User: The site on this MIP18 family-like domain-containing protein, from Bacteria candidate phyla, mixes greasy methionines, leucines and a tryptophan with acidic side chains. How can a nanobody cover the greasy parts without stranding the charges?

The target sequence is MRTEEEVIEILQMIIDPEVAMDIWTLGLVRKINIIDEKNICFVITYTSQMCPAGPAIQEAIRNEMLNIGFEHATIEVTFDPPWTMPEALKTMMGL

The starting nanobody is QVQLQESGGGLVQTGGSLRLSCKASGRTLRNFFVAWSRQAPGKQREFVASITVRVGRTYYSGSVKGRFTVSRDNAKETVYLQMNDLKPEDSAVYYCAALDVSGSDKYEEEDVYWGRGTQVTVSS

The two are predicted to dock like this:
């Protein structure tokens, strides 16, 4: 069965084109639930409610989960609470 | 706990090159986001470059893109900043900083580990 660490590594390869940084480091992935060897669920958010890259981000997640052996990847999107840039990243990146 | 030590700074002529090192002790950097920043006298600290160590993903400020390269050596627990075509405006104290990004927790400013810095001076 895949580990959460293996999933996180893949999420670090998926870029939010609006910020040009990976979705994991940005804090866009709020929950990973590996149900079994074939089923995984995510709760994610976006930098804004009107994110035009949203469908592409979801497709990238689904495709990468299939590539590592899952049969189903379910994605829930939430804006509660709204996303804000993590304070640590602001400090490190001058944002 | 992780402790960061920068090294490799010094005096160099315009157009020269330097390689900075950020060596970690206490913990492996595998799950860390590592960034270089710099601060010149009388100026605010500014971002230079970063790397997500696990996957090797790098990011550069516009002022250094094409001239500087971040890399890693996981066996030595070290992140490097290769600085080429140096200019007087690159003169600053360079700091490395590290943030453990292995968890889904919200990352606060207090979670960042900082090195003490290394001086880079580029003469005309």
């Amino acid at each position: 069965m895949r580990t959460e660490e293996e999933v996180i590594e893949i999420l670090q390869m998926i870029i939010d084109p609006e910020v040009a940084m990976d979705i994991w480091t940005l804090g866009l992935v709020r929950k990973i639930n590996i149900i079994d060897e074939k089923n995984i669920c995510f709760v994610i958010t976006y930098t804004s409610q009107m994110c035009p890259a949203g469908p592409a981000i979801q497709e990238a997640i689904r495709n990468e989960m299939l590539n590592i052996g899952f049969e189903h990847a379910t994605i829930e999107v939430t804006f509660d609470p709204p996303w804000t840039m993590p304070e640590a990243l602001k400090t490190m990146m001058g944002l | 706990q992780v402790q960061l030590q920068e090294s490799g700074g010094g005096l160099v002529q315009t157009g020269g090159s330097l390689r900075l090192s950020c060596k970690a002790s206490g913990r492996t950097l595998r799950n860390f986001f590592v960034a270089w920043s710099r601060q010149a006298p009388g100026k605010q600290r500014e971002f230079v470059a970063s790397i997500t160590v696990r996957v090797g993903r790098t990011y550069y400020s516009g002022s250094v893109k094409g001239r500087f390269t971040v890399s890693r050596d996981n066996a030595k627990e070290t992140v490097y900043l290769q600085m080429n075509d140096l200019k007087p405006e690159d003169s600053a104290v360079y700091y490395c900083a590290a943030l453990d990004v292995s968890g889904s927790d919200k990352y606060e400013e207090e979670d960042v580990y900082w090195g003490r810095g290394t001086q880079v001076t580029v003469s005309s």

Expert: It has to balance nonpolar burial against the cost of taking water from polar groups. All structures and binding effects here are computed, and none has been tested by experiment. Numbering is sequential along each chain, not an antibody scheme. Each trial mutates the nanobody and is compared with the reference, the best design so far.

User: What does V55→S in CDR2 do?

Expert: Predicted affinity is essentially unchanged. Valine lies against the target's Q12 and M13. Serine keeps only M13, but the binder's T52 picks up Q12, perhaps compensating. The starting design remains the reference.

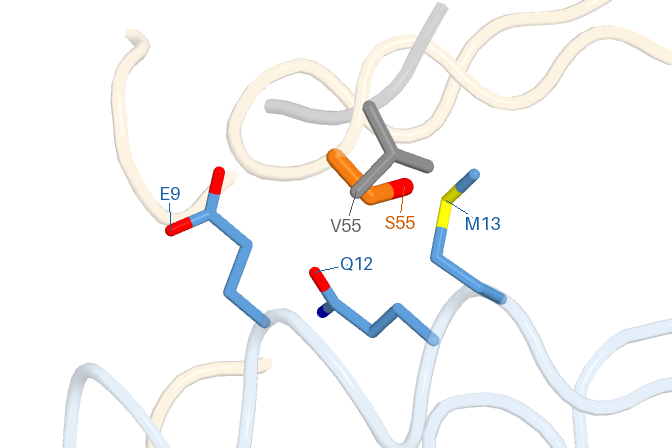
V55→S near target E9, Q12 and M13, with the old side chain gray, the new one orange and target residues blue. Throughout, dashed lines are the polar contacts of just the one model drawn; only those that persist from model to model count as bonds in the text.

User: And F33→A/Y59→I?

Expert: The pair is predicted to diminish binding greatly and is dropped. In CDR1, F33 covers the target's T25, L89, M92 and M93, whereas alanine only grazes M92. In CDR2, isoleucine adds target I15 and M21 to tyrosine's contact with A20. Uncovering the hydrophobic patch is the likely cost, though neither mutation is isolated.

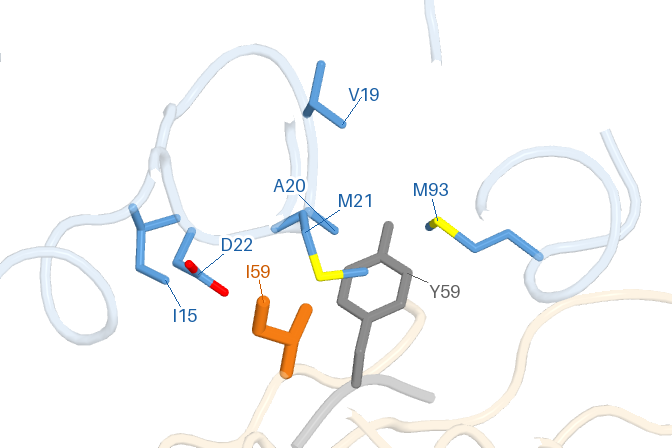
Y59→I beside target I15, A20 and M21.

User: What about E109→M in CDR3?

Expert: Predicted binding holds level, so the reference stands. Glutamate rests on the target's T91, and methionine reaches E87 and A88 too. However, the binder's Y107 loses its backbone hydrogen bonds to those residues, which may cancel the gain.

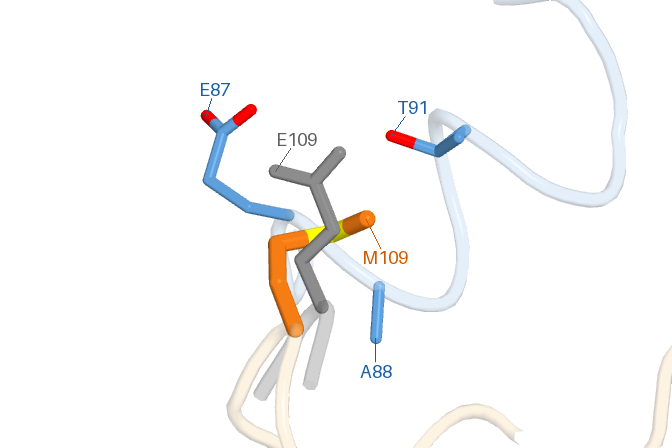
E109→M with target E87, A88 and T91.

User: How does V101→I in CDR3 fare?

Expert: It is predicted to boost binding and enters the reference. Both residues hydrogen-bond through their backbone to the target's W24, so the contacts don't explain the gain. Isoleucine may simply fill the space better.

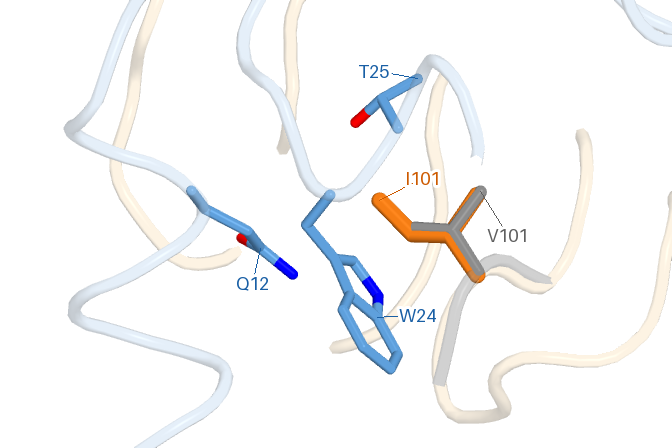
V101→I near target Q12, W24 and T25.

User: What happens with T52→K/Y107→F?

Expert: Predicted affinity is much lower, and neither is kept. In CDR2, lysine replaces a barely engaged threonine, forming a salt bridge with target D22 and a hydrogen bond to T25, while the binder's Y59 loses its bond to the D22 backbone. In CDR3, phenylalanine keeps tyrosine's backbone bonds but loses target P86. The salt bridge may not repay lysine's desolvation, though either mutation could be responsible.

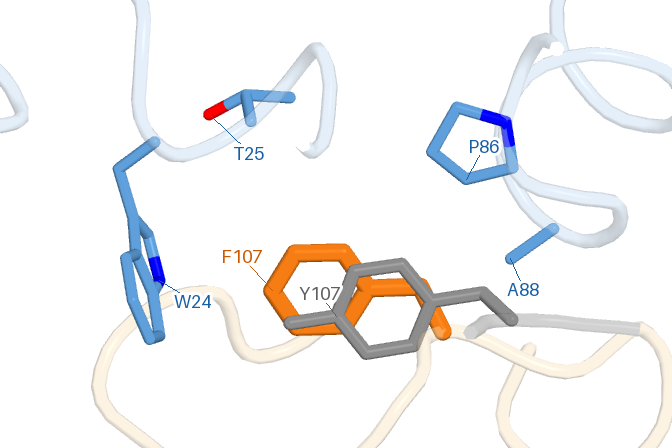
Y107→F near target W24, T25, P86 and A88.

User: And R30→E/F33→N, both in CDR1?

Expert: A large drop in binding is predicted, ruling the pair out. The binder's R30 forms a salt bridge with target E5, where glutamate puts like charges together. Polar asparagine hardly reaches the patch F33 covers, and the binder's Y107 and E109 lose contacts too. Repulsion and lost packing plausibly both contribute.

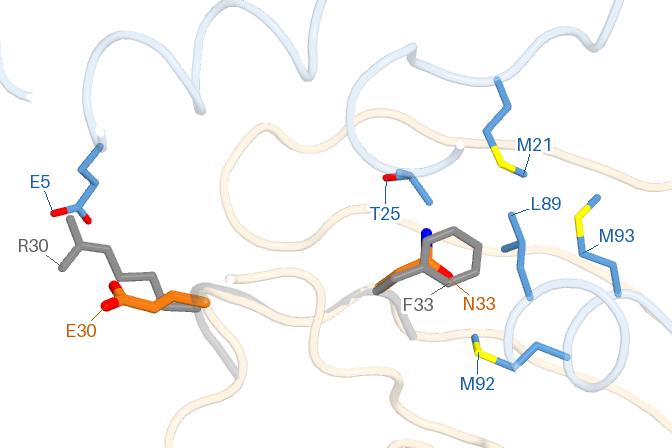
R30→E/F33→N with target E5, M21, T25, L89, M92 and M93.

User: What about F33→L alone?

Expert: Predicted affinity hardly moves, and F33 stays. Of the target's M21, T25, L89, M92 and M93, leucine retains only M92. This suggests that a sizeable hydrophobe on M92 can suffice without an aromatic ring.

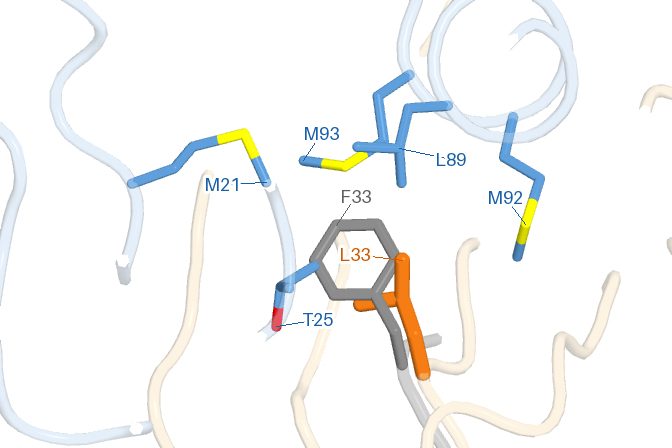
F33→L facing target M21, T25, L89, M92 and M93.

User: What comes of T52→V/R54→A in CDR2?

Expert: Predicted affinity is higher, and both join the reference. Valine settles against the target's Q12, which threonine only brushes. Alanine gives up arginine's salt bridges with target E5 and E9. Such bridges may be worth little when exposed to water, but the two contributions can't be separated.

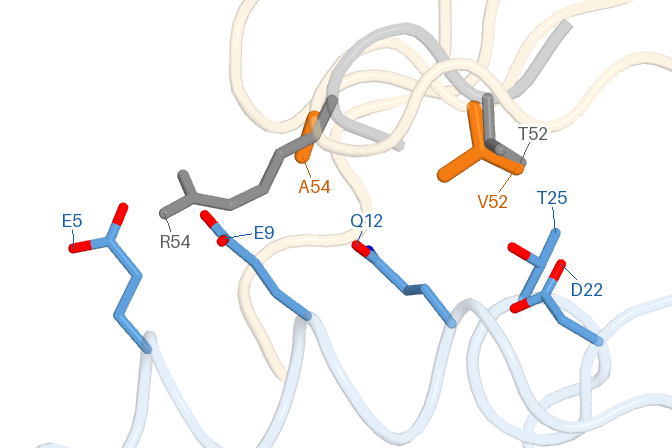
T52→V/R54→A near target E5, E9, Q12, D22 and T25.

User: And I101→W/G103→I in CDR3?

Expert: These are predicted to diminish binding sharply, so the reference stands. Tryptophan touches the target's I8, Q12 and W24 but forfeits the backbone hydrogen bond to W24. Glycine skims W24, while its replacement finds no steady partner. The bulk, or the loss of glycine's flexibility, may distort the loop.

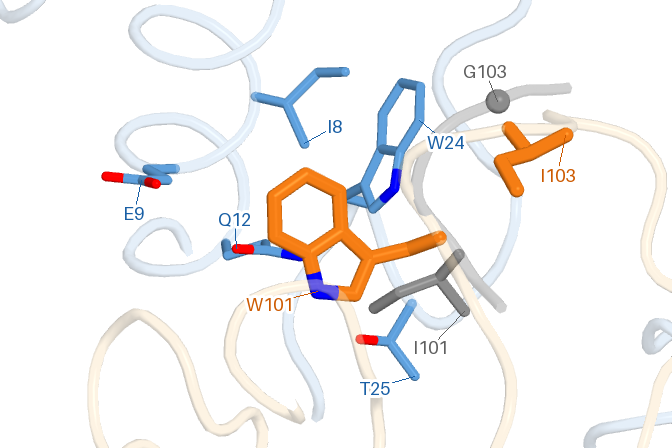
I101→W/G103→I near target I8, Q12 and W24.

User: How about F33→L/D105→S?

Expert: Predicted affinity is lower, and the pair is discarded. Leucine again keeps only target M92, and position 105 in CDR3 has no steady contact either way. Since F33→L was neutral in an earlier reference, D105 might support the loop, but the contacts don't settle it.

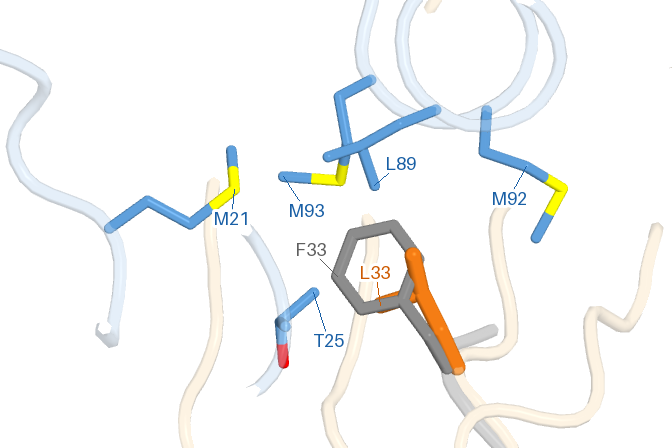
F33→L with target M21, L89, M92 and M93.

User: What does Y107→R/V112→I in CDR3 do?

Expert: It is predicted to boost binding and gives a new reference. Arginine trades tyrosine's backbone bonds with target E87 and A88 for hydrogen bonds to the W24 and T25 backbone, and lies along W24, G27 and P86. Its long side chain suits both jobs. Isoleucine adds target T91 to valine's A88 and M92. Some CDR2 contacts lapse, while the binder's L99 gains target L89 and S104 gains W24. Either mutation may drive the improvement.

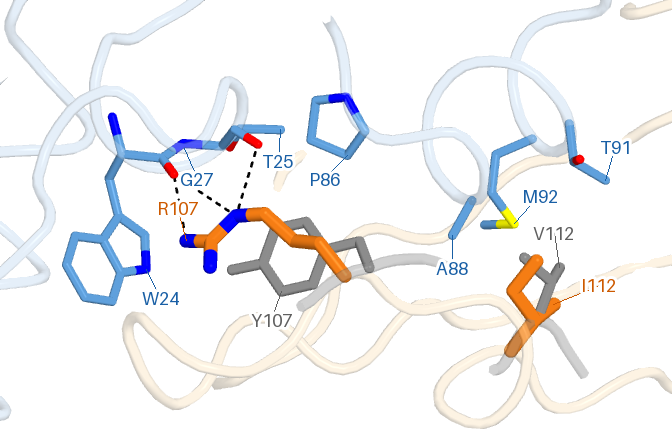
Y107→R/V112→I with target W24, T25, P86, A88, T91 and M92.

User: And R30→K/S104→T?

Expert: No real change in binding is predicted, so neither is adopted. Lysine keeps the salt bridge to target E5 but not E9. In CDR3, threonine still meets the target's W24 and R30, without serine's hydrogen bond to that arginine's backbone. The lost bonds seem dispensable.

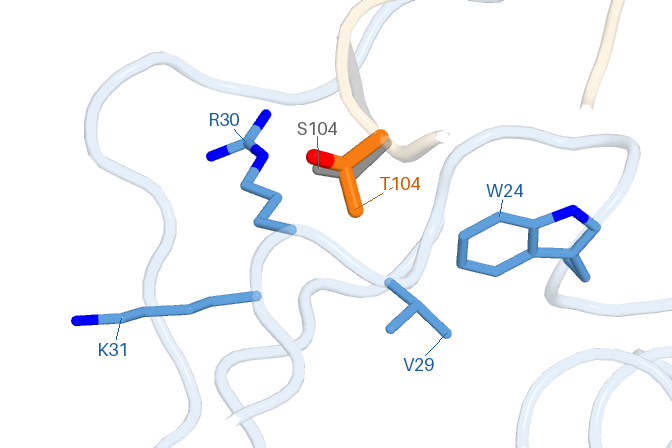
S104→T beside target W24, V29 and R30.

User: What about A35→Y/R107→Y?

Expert: Predicted binding falls steeply, and the reference is retained. In CDR1, tyrosine reaches target M93 as well as alanine's partner M92, but the binder's F33, F47 and Y59 all lose M93. Tyrosine at 107 keeps the bond to the target's W24 backbone but not T25. Earlier references accommodate Y107, so crowding at 35 is the likelier culprit, though unproven.

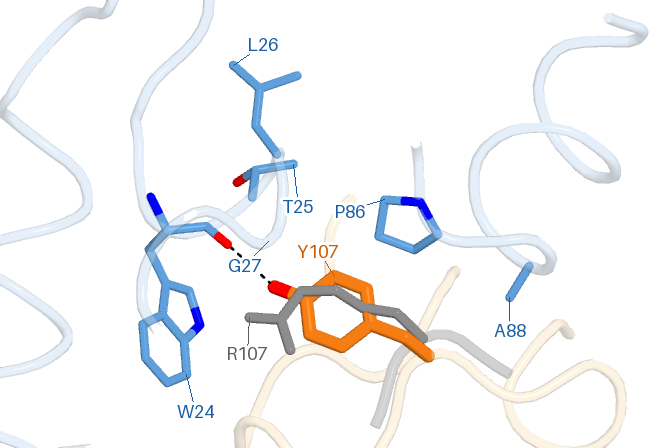
R107→Y near target W24, T25, G27 and P86.

User: How does the binder's R30→Q fare?

Expert: Predicted affinity is about the same, and arginine stays. Glutamine loses the salt bridges to target E5 and E9 and just skims E9, so positive charge looks optional here.

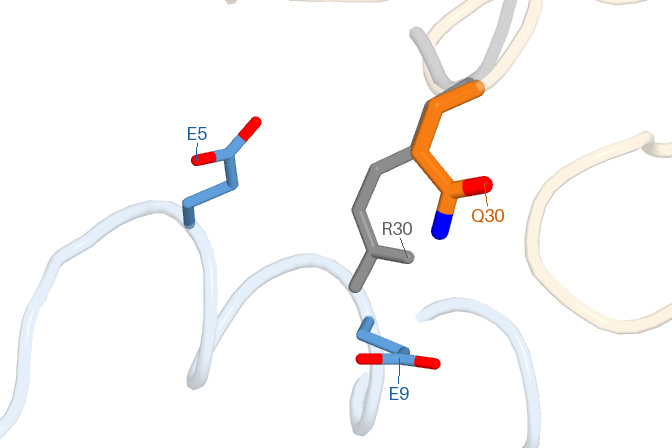
R30→Q with target E5 and E9.

User: And Y59→F?

Expert: It leaves predicted binding much as it was and isn't carried forward. Both rings rest on the target's M21 and M93, suggesting that the hydroxyl adds little.

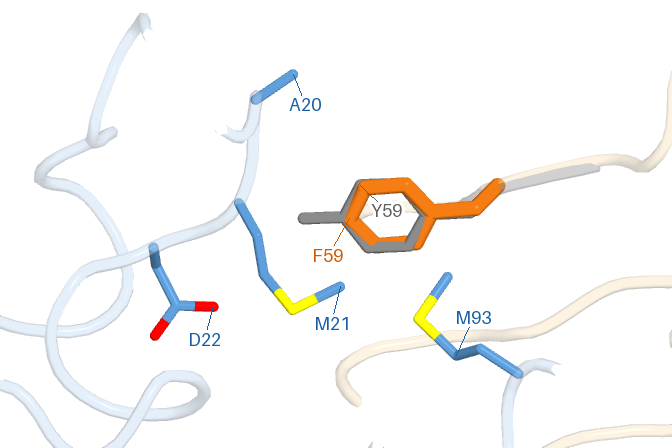
Y59→F near target A20, M21 and M93.

User: What happens with F33→L/S104→L?

Expert: The prediction is comparable affinity, so the reference holds. L33 keeps only target M92 and M93. L104 swaps serine's hydrogen bond for added contact with target V29, while the binder's V52 loses Q12. Gains and losses may balance.

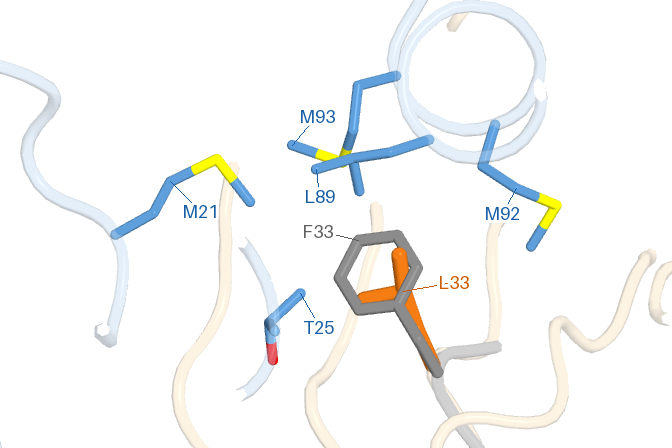
F33→L beside target M21, T25, L89, M92 and M93.

User: Which design is best overall?

Expert: The one carrying T52→V/R54→A/V101→I/Y107→R/V112→I, whose predicted affinity is far higher than the start's, with a confidently modeled interface.

Its sequence is QVQLQESGGGLVQTGGSLRLSCKASGRTLRNFFVAWSRQAPGKQREFVASIVVAVGRTYYSGSVKGRFTVSRDNAKETVYLQMNDLKPEDSAVYYCAALDISGSDKREEEDIYWGRGTQVTVSS

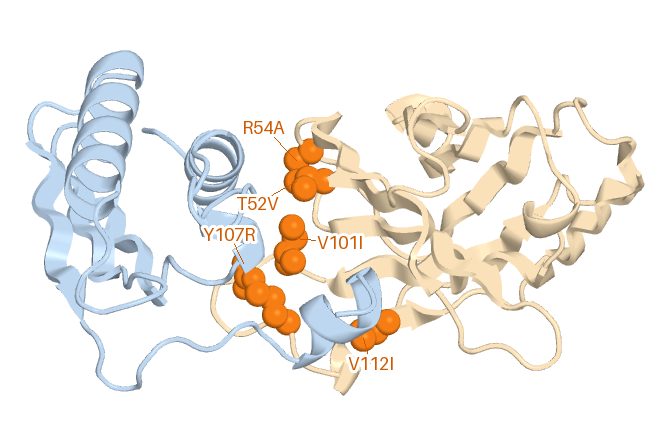
The whole final complex, target pale blue and nanobody pale orange, with side chains that differ from the start as orange spheres.

User: So what does this target want from a binder?

Expert: The predictions favor nonpolar cover over the target's M21, A88, L89, M92 and M93. On the binder, that means a sizeable hydrophobe at 33, small A35, aromatic rings at 47 and 59, and aliphatic L99 and I112. Around the target's W24, they favor I101 with its backbone hydrogen bond and R107 bonding to the target backbone. Near target Q12 they favor V52 with A54, although those two, like R107 and I112, are only assessed together. Salt bridges to target E5 and E9 appear optional.

The changes to avoid all come from paired mutations, so individual blame is uncertain: a tiny or polar residue at 33, bulk at 35, 101 or 103, lysine at 52, and a negative charge at 30 facing the target's E5.